# Fitting an antibody to a bacterial DUF2007 protein

An arginine on a strand of the target, a bacterial DUF2007 domain-containing protein, stood out in this binding site. The starting antibody Fv held it with a salt bridge, backbone hydrogen bonds and a leucine's packing, all from heavy-chain CDR3. Every structure and outcome here reflects a prediction model's view of the interface, not a laboratory measurement.

Target: MENFERIIKLENEIEAQLVGSILEERGIPHFIRTFHDTAYDGLIQVVEGWGEVLAPSEYKDTIISIVEDVRQNRDEN

Starting Fv: VH: QVQLVQSGAEVQKPGASVKVSCKASGYTFTKRIINWVRQATGQGLEWMGWMNPENGQTGYAQKFQGRVTLTRNTSISTAYMELTSLRSEDTAVYYCATENPNLPNGSLAAYYWGQGTLVTVSS VL: DIQLTQSPSSLSASVGDSVTITCRASQGTNDDFAWYQQRPGKVPEVLIYAASYLLSGVPSRFSGSGSGTDFTLTISSLQPEDVATYYCQKSEGLILTFGQGTRLEIK

Computed backbone of the complex, before any changes:
Amino acid sequence: MENFERIIKLENEIEAQLVGSILEERGIPHFIRTFHDTAYDGLIQVVEGWGEVLAPSEYKDTIISIVEDVRQNRDEN
Amino acid sequence: QVQLVQSGAEVQKPGASVKVSCKASGYTFTKRIINWVRQATGQGLEWMGWMNPENGQTGYAQKFQGRVTLTRNTSISTAYMELTSLRSEDTAVYYCATENPNLPNGSLAAYYWGQGTLVTVSS
Amino acid sequence: DIQLTQSPSSLSASVGDSVTITCRASQGTNDDFAWYQQRPGKVPEVLIYAASYLLSGVPSRFSGSGSGTDFTLTISSLQPEDVATYYCQKSEGLILTFGQGTRLEIK
Repeated sequence: MENFERIIKLENEIEAQLVGSILEERGIPHFIRTFHDTAYDGLIQVVEGWGEVLAPSEYKDTIISIVEDVRQNRDEN
Repeated sequence: QVQLVQSGAEVQKPGASVKVSCKASGYTFTKRIINWVRQATGQGLEWMGWMNPENGQTGYAQKFQGRVTLTRNTSISTAYMELTSLRSEDTAVYYCATENPNLPNGSLAAYYWGQGTLVTVSS
Repeated sequence: DIQLTQSPSSLSASVGDSVTITCRASQGTNDDFAWYQQRPGKVPEVLIYAASYLLSGVPSRFSGSGSGTDFTLTISSLQPEDVATYYCQKSEGLILTFGQGTRLEIK
């Protein structure tokens, strides 16, 4: 049995959508949780983040790299 | 309001199969993992596996691997647990349960529970 | 996989007593750890999540502590309605592990 472990927290819905699209395109098994049922951005953006990615541990480094690349591309703009 | 409503009690003979349903309401069915847990009379809680309703992925406890199948029908927000090759020691109450992702720190505890389904295996 | 061992398996105490239930994990990996109460004839209910956070509506006489491999549930000033079986539960990603339970009775 392949265990899904908690890999990395996601900062907002846009990041989650982008990361999710990349993981789907690459065929990486994943589960994205949101910590807010009616999550809207704005002043209620919390320190705990928007949600998280769970996936099999063999993909951990790959997923962290994907999220970091998404964040670096955002910061370079 | 989150609610999990399970199908009614079952009586089965050894060697048969049983399929228990769990209808979810009050949340987006595809966004939360469904766990299945059983409890024999006077015994502890025993985790059987998880199922992701969005894509049907599953993970099973080693004890049940090969005998349990967890599925869903997203159009009616319903999860299913099927257990095959039943034995008398499979007599238990079977629960579906799901998480509450709104808890701080994102706890994955089994928070919302169905009412339980008694499955009796007798000769 | 992780095993959880609860102590004691059962206990009997008087109203007003303070009782402690312990749970030991075979490996200390994270603090995604919960305590459940199951009253006779009822479904299990979470009392405490993340080792020490008390859920809203749970009486303040319940408290949890611990990290790593050793976790405790304490009930101060025991009440008659606290008759139940208590379970610890640890999450390792999506895998759930339950302790074997501690049956609490009132003398």

Numbering is sequential along each chain. HC and LC mark the antibody's heavy and light chains, and unprefixed residues, such as that arginine, R33, belong to the target. The template means the best design at the time.

## Trial 1: LC G93L

Leucine replaced LC G93, a CDR3 glycine that brushed N3, F4 and E5. Per the model, binding moved sharply downward, and the template stayed.

The variant could not be placed confidently. Glycine needs little room and allows unusual backbone angles, so leucine may have crowded or distorted the loop.

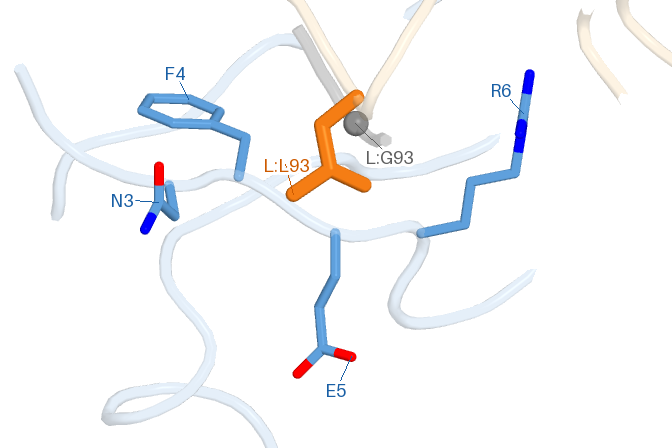
LC G93L beside N3, F4, E5 and R6, with the old side chain gray, the new one orange and target residues blue. Only one of the repeated predictions is pictured each time, with dashes for its possible hydrogen bonds; the text goes by what most predictions agree on, which may be fewer bonds.

## Trial 2: LC D32Q and LC I95E

LC D32 in CDR1, which grazed R6, became glutamine, while LC I95 in CDR3, which rested against M1 and N3, became glutamate. Predicted binding trailed the template's by a wide margin, and both changes were dropped.

No reliable pose emerged. Removing an acid near R6 or putting charge into a packed position could each have hurt, and the trial did not separate them.

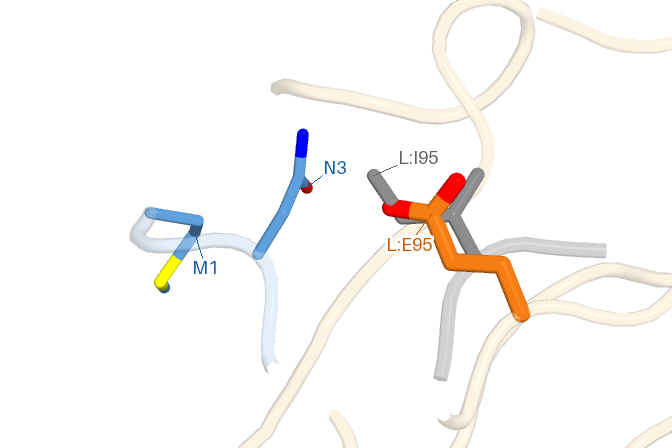
LC I95E with target M1 and N3.

## Trial 3: LC E92Q and LC L94N

Both changes lay in CDR3. LC E92 hydrogen-bonded to N3 through its backbone, while LC L94 paired backbones with F4 and leaned on F4 and L54. Against the template, the variant was computed to be far worse and was discarded.

Its placement was uncertain. Polar asparagine is a poor partner for phenylalanine and leucine, although this trial alone could not assign blame.

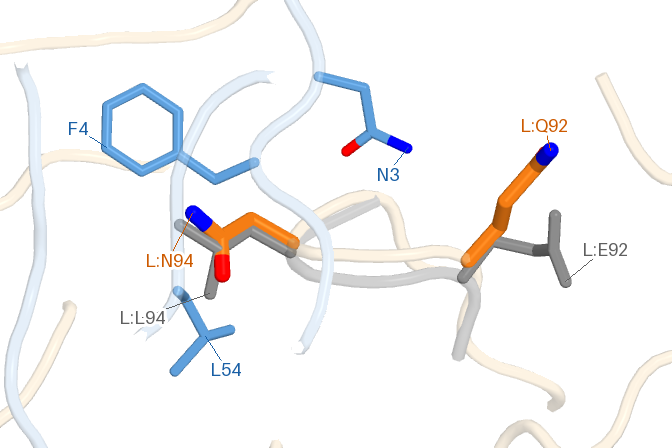
LC L94N and LC E92Q, laid onto the earlier design's pose, with N3, F4 and L54.

## Trial 4: HC N105W

Tryptophan replaced HC N105, whose backbone hydrogen-bonded to R6 from CDR3. When this change was modeled, the complex was strongly destabilized, so asparagine stayed.

The tryptophan only skimmed R6 and E48, and the hydrogen bond was gone. Its bulk probably shifted the loop, which is how a side-chain change can break a backbone contact.

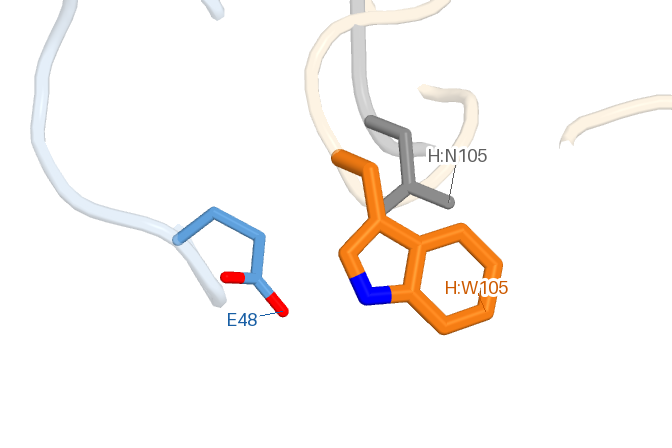
HC N105W near target E48.

## Trial 5: HC P101N

HC P101 in CDR3, lightly touching R33, T34 and F35, became asparagine. The predicted outcome was no real change in binding, and the template kept proline.

The asparagine hydrogen-bonded to the T34 backbone. Elsewhere, HC P104 and LC Y49 reached Q45, and HC Y112 bonded to D41. Polar groups must shed water to pair up, which may explain why these additions brought no net benefit.

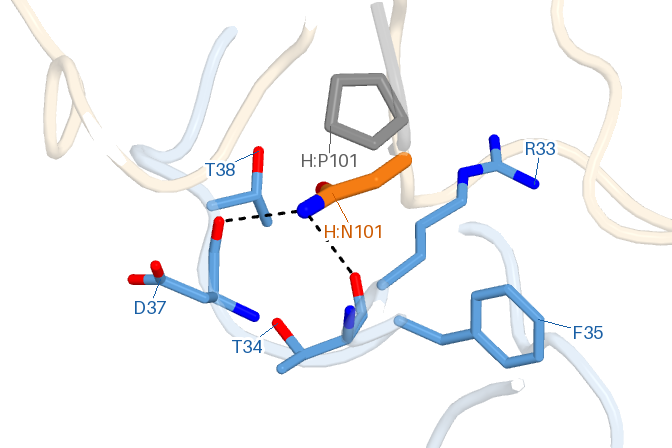
HC P101N with target R33, T34, F35 and D37.

## Trial 6: LC E92Q

LC E92, with its backbone bond to N3, became glutamine, this time alone. Per the model, binding moved neither up nor down appreciably, and the change was not kept.

The backbone bond survived, and HC Q57 settled against F4. The charge therefore seemed dispensable, pointing to LC L94N as the likely cause of the loss in trial 3.

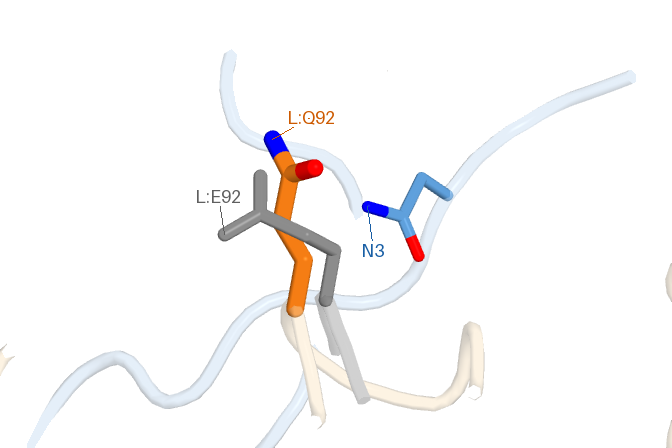
LC E92Q beside target N3.

## Trial 7: HC Q57L and HC S107E

HC Q57 in CDR2, loosely adjoining F4, P29 and H30, became leucine. HC S107 in CDR3, whose backbone bonded to R33, became glutamate. Predicted binding fell far behind the template's, and neither change was retained.

The leucine packed against F4, but the glutamate lost the backbone bond and scarcely met R6 and R33. Despite those inviting positive charges, it may have been too large, though neither change was tested alone.

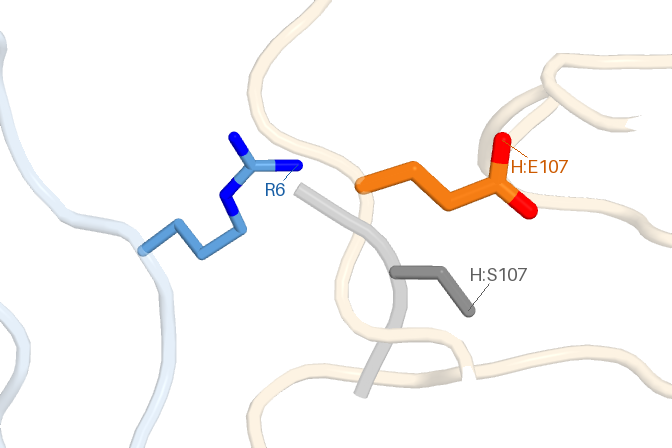
HC S107E near target R6.

## Trial 8: HC N55K

Lysine replaced HC N55, a CDR2 residue in faint contact with H30. The computed comparison favored the variant, which became the template.

The lysine formed a salt bridge with E24 on a target helix, and HC Q57 gained packing against F4. A long, positive side chain apparently reached an acid that asparagine had left unused.

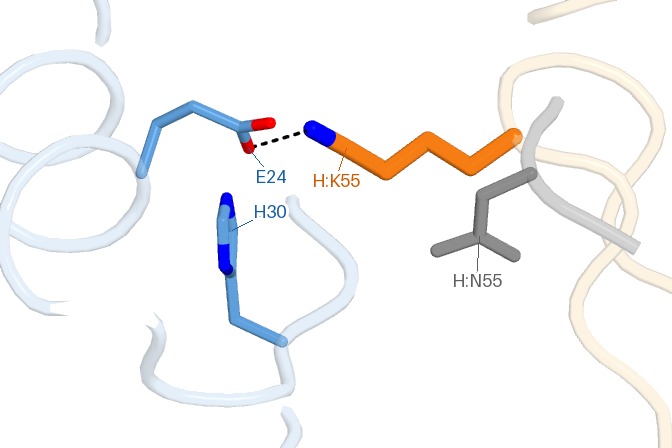
HC N55K with target E24 and H30.

## Trial 9: HC G59H

HC G59 in CDR2, which just reached M1, became histidine. In the model, the complex was about as stable as before, so the template stood.

The histidine bonded to the M1 backbone and lay against N3. HC W50 gained a bond to N3, and HC Q57 and HC T58 engaged M1, but LC I95 lost its packing there. The gains and the loss may have canceled.

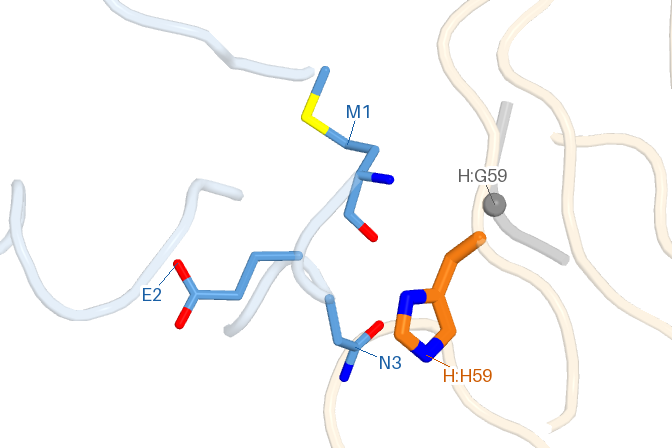
HC G59H beside target M1, E2 and N3.

## Trial 10: HC G106A

Alanine replaced HC G106, whose backbone bonded to R6 and R33 from CDR3. The outcome was essentially unchanged predicted binding, and glycine was retained.

The bonds persisted, and the added methyl group met F35. There seemed to be room for a small side chain, but little reward for it.

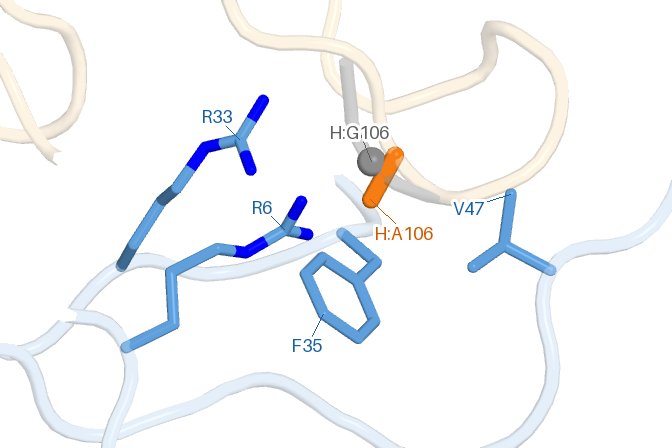
HC G106A among target R6, R33, F35 and V47.

## Trial 11: HC K55L

HC K55, the salt-bridge partner of E24, became leucine. Per the model, binding moved downward, and lysine stayed.

Like the original asparagine, leucine merely brushed H30. With both a polar and a nonpolar neutral residue falling short, lysine's advantage most likely came from its charge and reach.

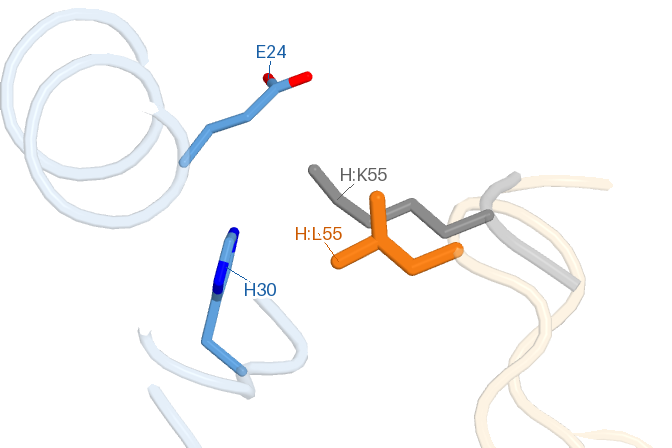
HC K55L with target E24 and H30.

## Trial 12: HC G59H and LC I95R

HC G59, at the fringe of M1, became histidine, while LC I95, packed against M1 and N3, became arginine. Predicted binding surpassed that of the template, and both changes were carried forward.

The histidine bonded to the backbones of M1 and N3 and pressed against E2 and N3. The arginine's backbone and HC W50 also bonded to N3, and HC Q57 met M1, although HC P101 left F35. Since histidine alone had been neutral, arginine plausibly helped the target's N-terminus settle against it.

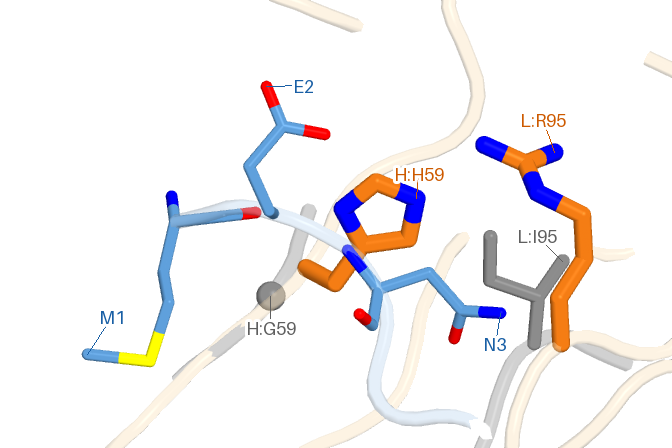
HC G59H and LC I95R with target M1, E2 and N3.

## Trial 13: LC E92S

Serine replaced LC E92, which bonded to N3 through its backbone but sat near the like-charged E5. Set against the template, the variant was predicted to be far worse and was dropped.

Without a trustworthy pose, contacts could not explain this. Glutamine had been tolerated on an earlier template, so side-chain length may have mattered more than charge.

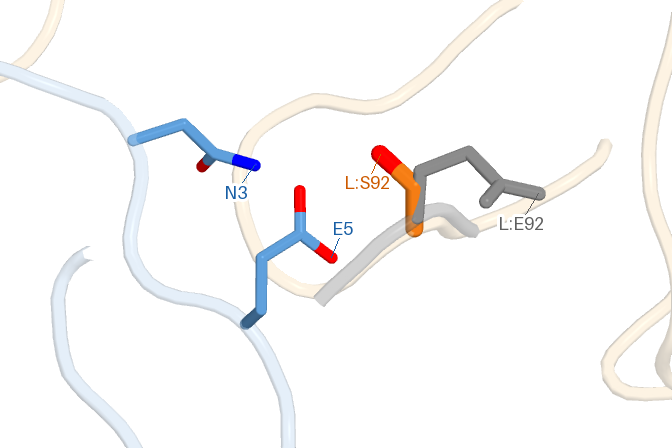
LC E92S, laid onto the earlier design's pose, with N3 and E5.

## Trial 14: HC W50V

HC W50 in CDR2, which hydrogen-bonded to N3 and covered N3 and F4, became valine. When this was modeled, the complex was destabilized, and tryptophan remained.

Valine touched F31 instead. New contacts appeared at E24, I32 and T34, but HC Q57 released M1 and F4, and HC H59 lost its bond to M1. The large indole ring probably supported its neighbors' hold on the N-terminus.

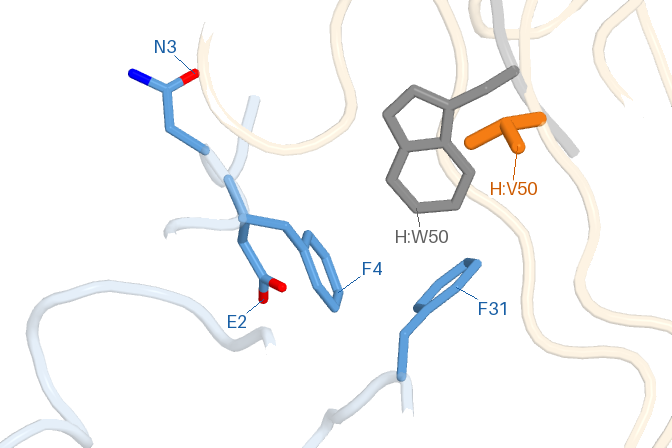
HC W50V with target E2, N3, F4 and F31.

## Trial 15: HC H59G

HC H59, which engaged M1, E2 and N3, reverted to glycine while LC R95 stayed. The outcome was a large predicted loss of binding, so histidine was kept.

Glycine hardly reached M1, and both HC W50 and LC R95 lost their bonds to N3. Read alongside trial 9, this suggested that the changes of trial 12 depended on each other.

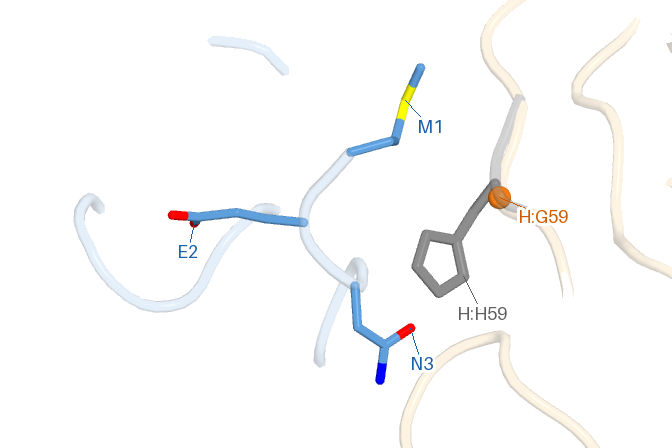
HC H59G beside target M1, E2 and N3.

## Trial 16: HC Y27A

Alanine replaced HC Y27, a CDR1 tyrosine lying against Y40. Per the model, binding moved upward, and the variant became the template.

Alanine still touched Y40. HC R32 now packed there too, HC N100 bonded to the D41 backbone and HC P101 met H36, while HC E99 lost packing against R33. Removing the ring may have let this target loop nestle closer.

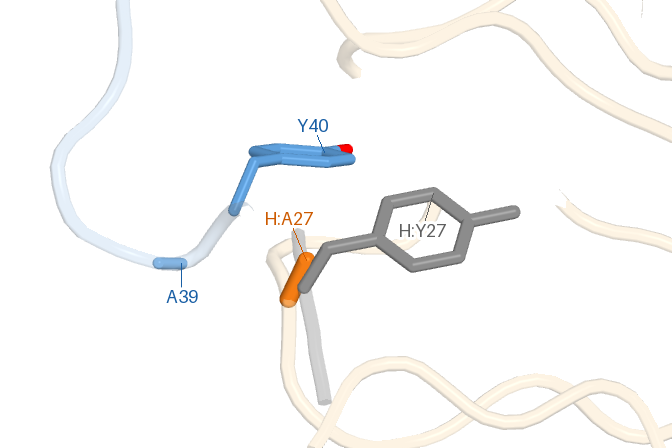
HC Y27A with target A39 and Y40.

## The final design

The best design came from trial 16 and carried HC Y27A, HC N55K, HC G59H and LC I95R. It was predicted to bind far better than the start, with a confidently modeled interface.

Final Fv: VH: QVQLVQSGAEVQKPGASVKVSCKASGATFTKRIINWVRQATGQGLEWMGWMNPEKGQTHYAQKFQGRVTLTRNTSISTAYMELTSLRSEDTAVYYCATENPNLPNGSLAAYYWGQGTLVTVSS VL: DIQLTQSPSSLSASVGDSVTITCRASQGTNDDFAWYQQRPGKVPEVLIYAASYLLSGVPSRFSGSGSGTDFTLTISSLQPEDVATYYCQKSEGLRLTFGQGTRLEIK

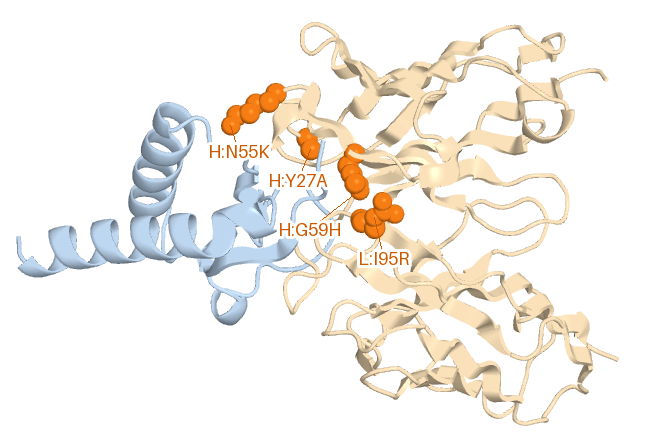
The whole final complex, with the target pale blue, the binder pale orange and side chains that differ from the start as orange spheres.

## What this target wants

The predictions favored a cooperative hold on the target's N-terminus, with tryptophan at HC 50 and histidine at HC 59 paired with arginine at LC 95. Nearby, they appeared to prefer a hydrophobic LC 94 against F4, F31 and L54, glycine at LC 93, and glutamate or glutamine at LC 92.

Complementary charges ran across the favored interface: HC K55 with E24, HC E99 with R33, HC R32 with D37 and LC D32 with R6, though only the first was tested alone. Small residues at HC 106 and 107 offered their backbones to the target's arginines. Alanine was preferred to tyrosine at HC 27, beside the Y40 and D41 loop that HC Y111 and HC Y112 also held.

The predictions argued against bulk at LC 93 or HC 105, and against shrinking HC 50, HC 59 or LC 92. Paired changes also cast doubt on glutamate at HC 107 or LC 95. Above all, they favored preserving the backbone hydrogen bonds to N3, F4 and R33 while improving the fit around them.